Designing a minibinder for phosphopantetheine adenylyltransferase

The surface this binder covers on Paenibacillus phosphopantetheine adenylyltransferase consists mostly of helices and neighbouring loops, with a mix of charged, polar and hydrophobic side chains. Every structure here is computed, and every verdict on binding is inferred from those structures without any measurement.

Target: MRAIYPGSFDPFTLGHLNILERAVRLFDHIDIVVAGNRSKQYMFTADQRYRIVQLSTEHITNSISVVSFPGIVADYIKDNKIDVIIRGIRGSSDLDYEIKLEQYNRKACFAETIYLTPGTEHLNTSSTLVRMFLQTNKPELAAEYVTPNALDYIMQA

Starting binder, 93 residues: SLRKYREEFEEAEKTSKNPKELAKEAYEIFAKILQEEVGMSEEEARRMVKELFGDDFDGDDEEDKSDFINEARAVLNFFMNLSPEELKELFKR

Predicted complex (target, then binder):
Amino acid sequence: MRAIYPGSFDPFTLGHLNILERAVRLFDHIDIVVAGNRSKQYMFTADQRYRIVQLSTEHITNSISVVSFPGIVADYIKDNKIDVIIRGIRGSSDLDYEIKLEQYNRKACFAETIYLTPGTEHLNTSSTLVRMFLQTNKPELAAEYVTPNALDYIMQA
Amino acid sequence: SLRKYREEFEEAEKTSKNPKELAKEAYEIFAKILQEEVGMSEEEARRMVKELFGDDFDGDDEEDKSDFINEARAVLNFFMNLSPEELKELFKR
């Protein structure tokens, strides 16, 4: 059974890591799919986003593969015969949109979606907050939202 | 004073017909916060909001639309925990 954890991860955060750490208890192996869309602006390049995920997940490398995919996640699922899509869910307000995403993926491929909730301390963890702290030259605030190795890489880039 | 923006966002969540319309309303709310509470010009505020949220809300990707709501709520909750002085300092160069 093949599972993916897809996202843009701009950047990967402790909230994403919390979901992933819970998921590796359920699956022997998970592809972390760093999705990219050339029509969208990201703070980090695809290579940087990929590297940040690698640096954030060094403690579980035997349970995961990090993949950079410049396309629609549904195509990755179909091309790789993925069985399970892992998504995070935080509350009732995002449920309607998650249901629509599941319906789209079901039409495009045979993968099933499972939802995991983040730990309470990660309910407000956000890639957007990390980007904001970097844009406003407050990188010390980003330290609460990313792993130390990821932050060191981000600060050097 | 930031409570009024939270109430405005919650109302937008209830009344918006689709994620793209919600994203437009959220952009306006954040631009208003930056203008009224931080003192940015309208052009500066809109540029900052676009840089923070990018093009995710304009995309065709259903994953982007689901993630947008979580991101917008997280930013607003973070602002709600700041004093007016702390909010101004966050955007001070």

Each step makes replacements in the best design so far and is compared with it. Replaced residues always belong to the binder, and the partners they contact belong to the target.

1. Do Phe53 to Leu and Leu90 to Asn make the binder stick better? Phe53 rests on the target's Thr128, and Leu90 on Met132 and Phe133. No, predicted binding is far worse. Leu53 still reaches Thr128, but Asn90 keeps only a backbone hydrogen bond to Thr136. A polar amide probably suits this hydrophobic patch poorly, though the smaller residue at 53 may share the blame.

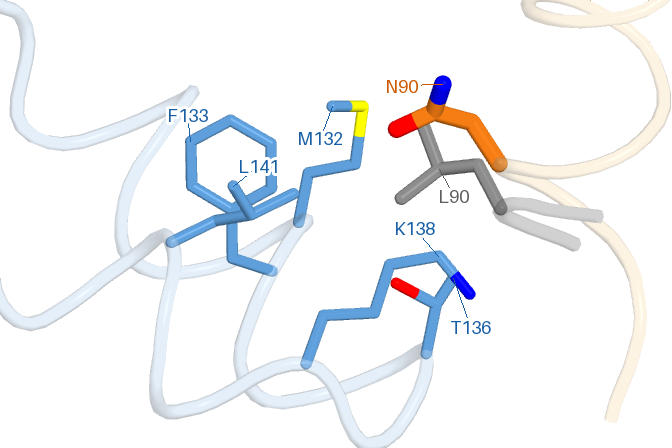
Leu90 to Asn near the target's Met132, Phe133 and Thr136, with the old side chain gray, the new one orange and target residues blue. Throughout, dashed lines are the polar contacts of just the one model drawn; some don't hold up in repeat predictions, and the text doesn't count them.

2. How is binding affected by Glu63 to Arg and Phe91 to Met? Glu63 forms a salt bridge with the target's Arg87, while Phe91 lies against Met132 and Thr136. Hardly at all, the prediction says. Arg63 loses the bridge but still leans on Arg87 and Leu101, and Met91 keeps the ring's partners. That bridge seems dispensable.

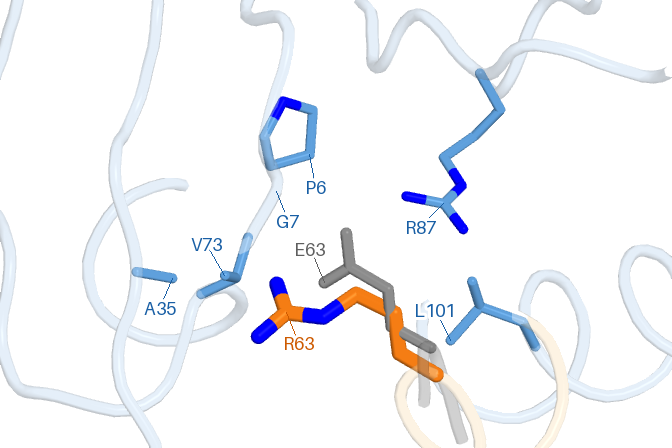
Glu63 to Arg beside the target's Arg87 and Leu101.

3. Are Glu51 to Val and Ile69 to Val bad news? Glu51 grazes the target's Gln135, and Ile69 touches Tyr97. They are predicted to be neither good nor bad. Val51 settles against Gln135 and Val69 still meets Tyr97, so the interface changes little.

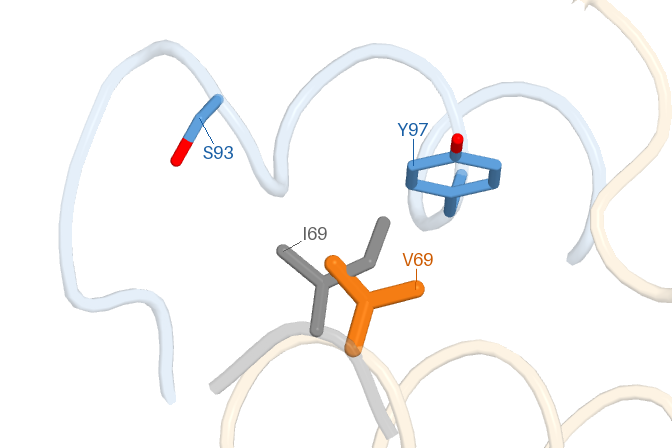
Ile69 to Val near the target's Ser93 and Tyr97.

4. Which way, if any, do Pro19 to Leu, Glu51 to Val, Leu52 to Met and Ala74 to Val move binding? Pro19 touches the target's Tyr97, Glu51 brushes Gln135, Leu52 meets Arg131 and Met132, and Ala74 sits on Asn124. Upward, by prediction, making this the best design so far. Leu19 stays on Tyr97, Val51 gains a backbone hydrogen bond to Arg131, Met52 adds packing and a backbone hydrogen bond at Thr128, and Val74 also reaches Arg90. A closer fit plausibly helps, but no single replacement can claim the gain.

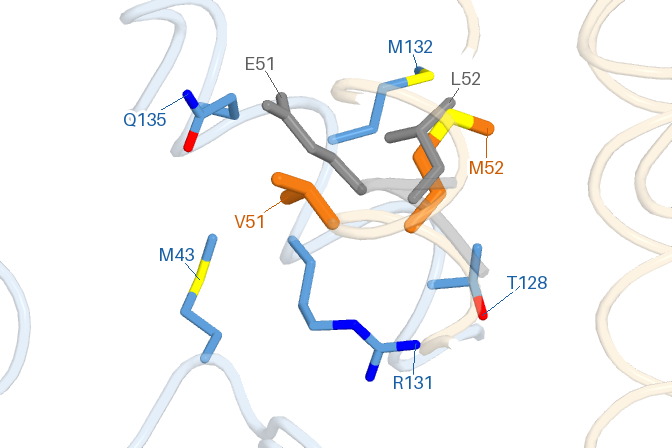
Leu52 to Met and Glu51 to Val by the target's Thr128, Arg131, Met132 and Gln135.

5. Do Ile69 to Lys and Asn70 to Arg give a stronger binder or a weaker one? Ile69 now has no stable partner, and Asn70 lies against the target's Asp94. Neither: modelled binding is equivalent. Lys69 hydrogen bonds to the Ser93 backbone, and Arg70 forms a salt bridge with Glu98. However, Arg70 also approaches the positive Arg87 and Arg90, and the binder's Arg73 loses its bridge to Asp94, so gains and losses may cancel.

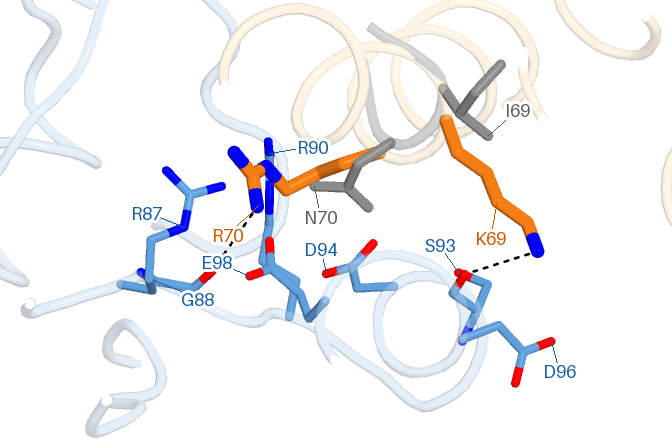
Asn70 to Arg and Ile69 to Lys among the target's Arg87, Arg90, Ser93, Asp94 and Glu98.

6. Does the binder hold on better with Asp67 to Tyr and Val75 to Asn? Asp67 forms a salt bridge with the target's Arg87, and Val75 nestles against Thr128 and Leu129. No, predicted binding gets worse. Tyr67 gives up the bridge and only skims Ser127. Asn75 adds a hydrogen bond to Ser126 but puts a polar group against Leu129. Either change could be the cost.

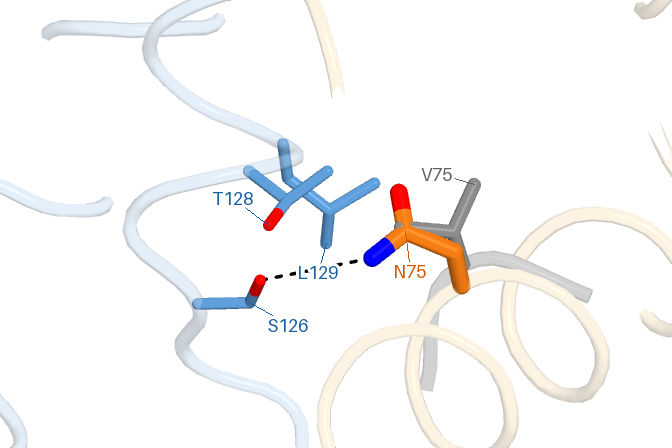
Val75 to Asn beside the target's Ser126, Thr128 and Leu129.

7. What do Met52 to Leu and Asp64 to Thr do to binding? Met52 spans the target's Thr128, Arg131 and Met132, while Asp64 forms a salt bridge with Lys40. The predicted effect is negative. Leu52 lets go of Thr128, and Thr64 touches Lys40 without a charge to pair with it. Both losses plausibly matter.

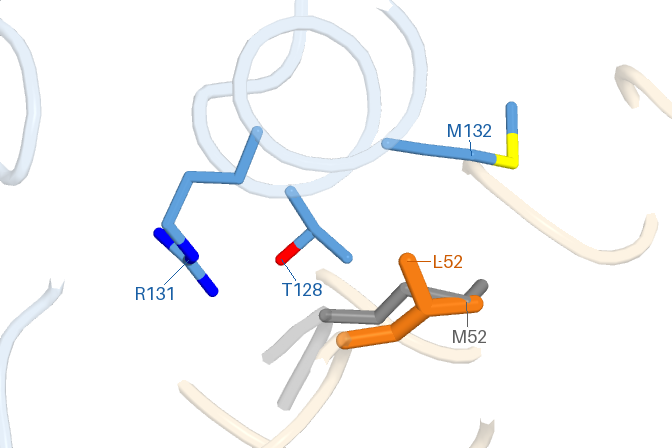
Met52 to Leu near the target's Thr128, Arg131 and Met132.

8. Do Ile69 to Lys, Phe78 to Ser, Glu89 to Thr and Leu90 to Val spell trouble? Ile69 lacks a regular partner, Phe78 covers the target's Leu129 and Phe133, Glu89 grazes Lys138, and Leu90 meets Met132 and Phe133. Yes, binding is expected to weaken. Lys69 reaches Tyr97 and Thr89 remains peripheral, but Ser78 makes only faint contact and Val90 loses Met132. Uncovering the hydrophobic patch is the likeliest explanation.

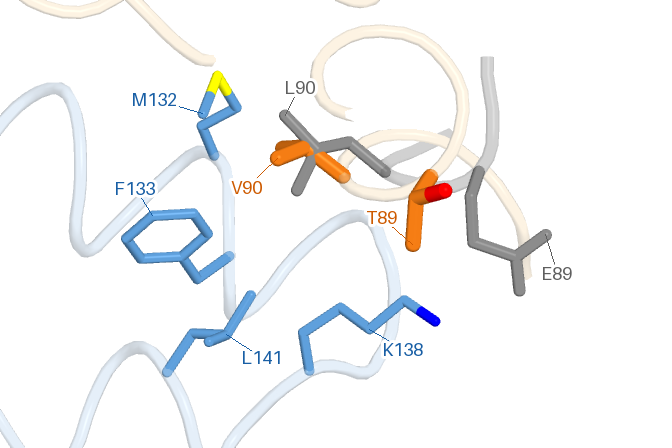
Leu90 to Val and Glu89 to Thr by the target's Met132, Phe133 and Lys138.

9. In what direction do Glu89 to Lys and Phe91 to His push binding? Glu89 is just within reach of the target's Lys138, and Phe91 rests on Met132 and Thr136. Predicted binding stays put. Lys89 makes a backbone hydrogen bond to Lys138, while His91 holds no lasting contact. Since Met was also tolerated at 91, this position seems forgiving.

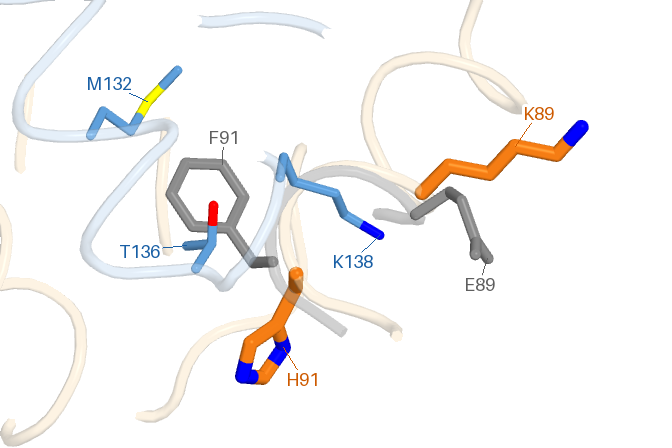
Phe91 to His and Glu89 to Lys near the target's Met132, Thr136 and Lys138.

10. Is the variant with Glu13 to Asn and Phe79 to Tyr stronger or weaker? Glu13 has no consistent contact, and Phe79 leans on the target's Met132. Neither, in the computed comparison. Asn13 hydrogen bonds to Tyr97, and Tyr79 keeps a ring on Met132. The new bond may merely replace one to water.

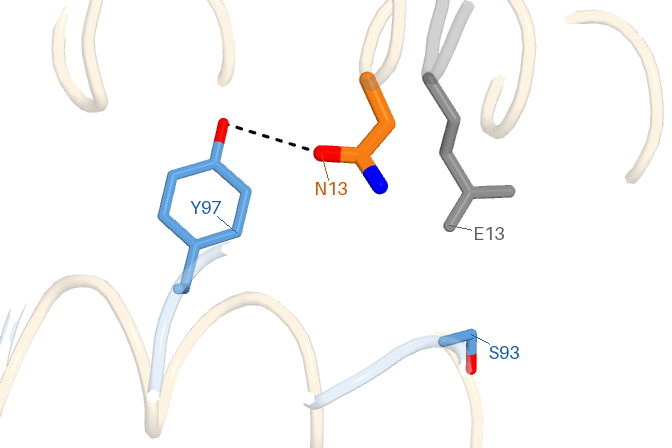
Glu13 to Asn beside the target's Ser93 and Tyr97.

11. Do Leu22 to Tyr, Glu62 to Asp, Val74 to Gln and Glu89 to Ser tighten binding? Val74 sits on the target's Arg90 and Asn124, while Leu22, Glu62 and Glu89 brush Tyr97, Leu101 and Lys138, respectively. No, predicted binding stays roughly where it was. Tyr22 loses touch and Ser89 remains marginal. Asp62 forms a salt bridge with Lys40, and Gln74 hydrogen bonds to Arg90 and the Leu123 backbone. These gains may be offset as the binder's Asp56 leaves Ser39 and Lys40.

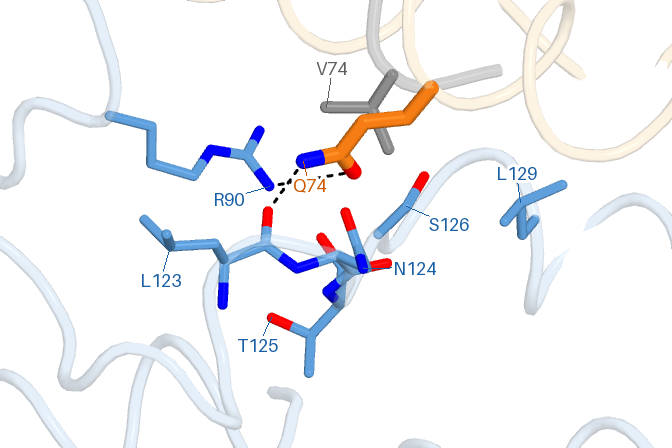
Val74 to Gln among the target's Arg90, Leu123 and Asn124.

12. How does binding respond to Met52 to Asp and Arg73 to Thr? Met52 lies across the target's Thr128 and Met132, and Arg73 hydrogen bonds to Ser93 and forms a salt bridge with Asp94. Very badly, according to the prediction. Asp52 ends up grazing Ser39 and Lys40, Thr73 has no dependable partner, and the binder's Val51 loses Arg131 and Gln135. A short, charged side chain probably cannot fill methionine's place, though the lost bridge may matter too.

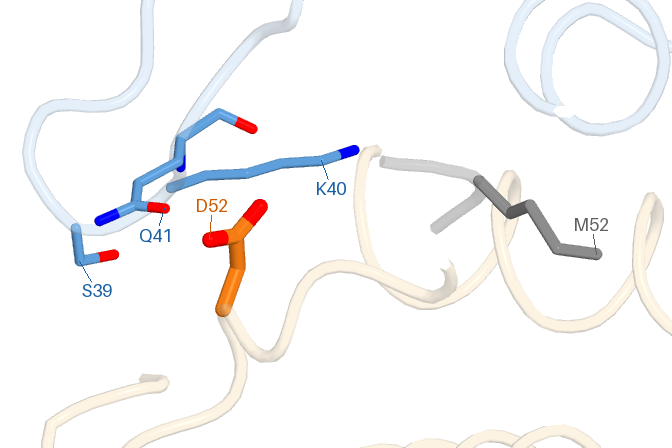
Met52 to Asp near the target's Ser39, Lys40 and Gln41, with the old binder laid onto the new pose.

13. Are Ser66 to Leu and Asn70 to Ser bad news for binding? Ser66 hydrogen bonds to the target's Glu98, and Asn70 touches Asp94. No, they are predicted to be good news, and this becomes the best design so far. Leu66 packs against Tyr97, Glu98 and Leu101, while Ser70 hydrogen bonds to Arg90 and Asp94. Leucine probably buries nonpolar surface while serine fits between the charges, but their contributions cannot be separated.

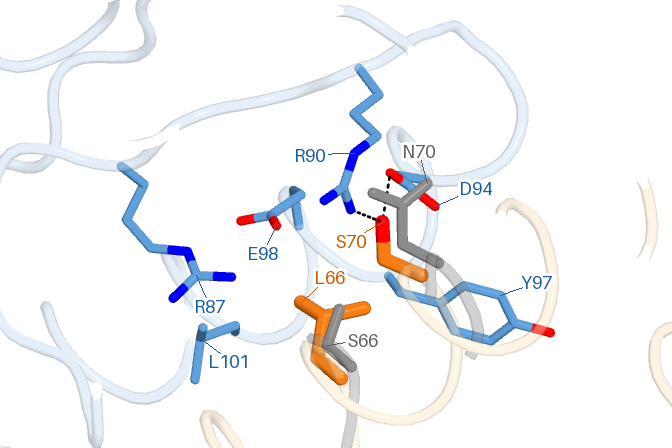
Ser66 to Leu and Asn70 to Ser by the target's Arg90, Asp94, Tyr97, Glu98 and Leu101.

14. Where do Glu63 to Arg and Leu76 to Met take binding? Glu63 now rests on the target's Leu101, and Leu76 has no settled contact. Nowhere much, in the model. Met76 finds no partner either. Arg63 keeps Leu101 and packs against Arg87 despite their like charges, again suggesting that charge at 63 matters little.

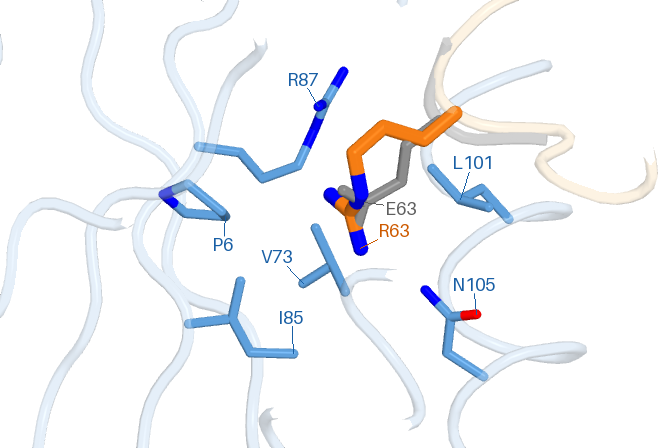
Glu63 to Arg near the target's Val73, Arg87 and Leu101.

15. Is the binder stronger or weaker with Glu13 to Asp and Arg93 to Asn? Glu13 skims the target's Tyr97, and Arg93 brushes Gln135 and Thr136. Neither: it is expected to bind equivalently. Asp13 hydrogen bonds to Tyr97, and Asn93 just reaches Lys138. Both probably lie too near the rim to matter much.

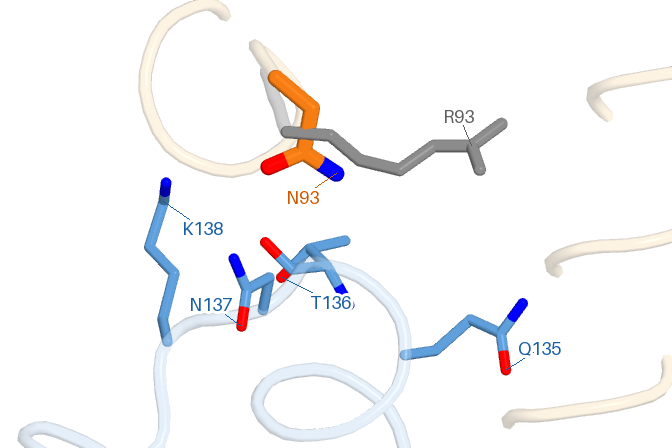
Arg93 to Asn near the target's Gln135, Thr136 and Lys138.

16. Do Lys14 to Arg and Phe78 to Tyr improve the grip? Lys14 has no regular partner, and Phe78 covers the target's Leu129 and Phe133. No, predicted binding is about the same. Arg14 stays clear, while Tyr78 keeps both contacts, suggesting that either aromatic ring serves.

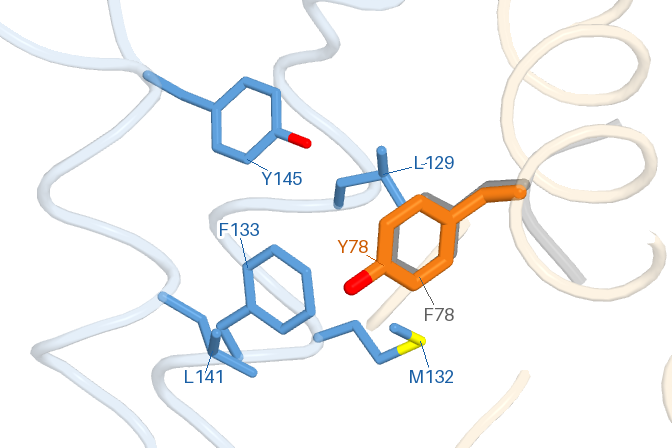
Phe78 to Tyr beside the target's Leu129, Met132 and Phe133.

The overall best design comes from step 13 and carries Leu19, Val51, Met52, Leu66, Ser70 and Val74. Its modelled interface is confident, and it is predicted to bind far better than the starting design.

Final binder: SLRKYREEFEEAEKTSKNLKELAKEAYEIFAKILQEEVGMSEEEARRMVKVMFGDDFDGDDEEDKLDFISEARVVLNFFMNLSPEELKELFKR

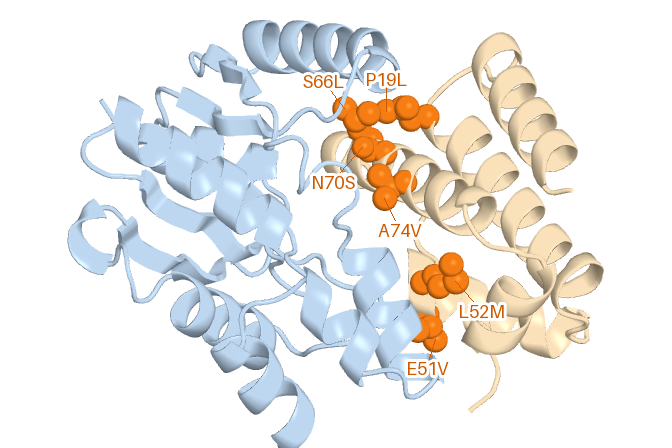
The whole final complex, with the target pale blue, the binder pale orange and side chains that differ from the start as orange spheres.

So what does this target want? The predictions favor hydrophobic cover over its Thr128, Leu129, Met132 and Phe133, supplied by the binder's Met52, Phe53, Val75, Leu90 and an aromatic ring at 78. They also favor binder Leu66 against the target's Tyr97 and Leu101, together with a small hydrogen bonding residue at 70.

Around these patches, the favored design pairs binder Asp64 with target Lys40, Asp67 with Arg87, and Arg73 with Asp94. The binder's Glu71, never varied, bonds to the target's Arg90 and Ser126 to Thr128. Binder positions 13, 63, 69 and 91 look tolerant, and extra polar contacts at the rim bring no clear predicted gain.

Because replacements came in groups, individual roles remain inferences. Still, the predictions argue against small or polar residues at binder positions 52, 75, 78 and 90, and against giving up the salt bridges at 64, 67 and 73.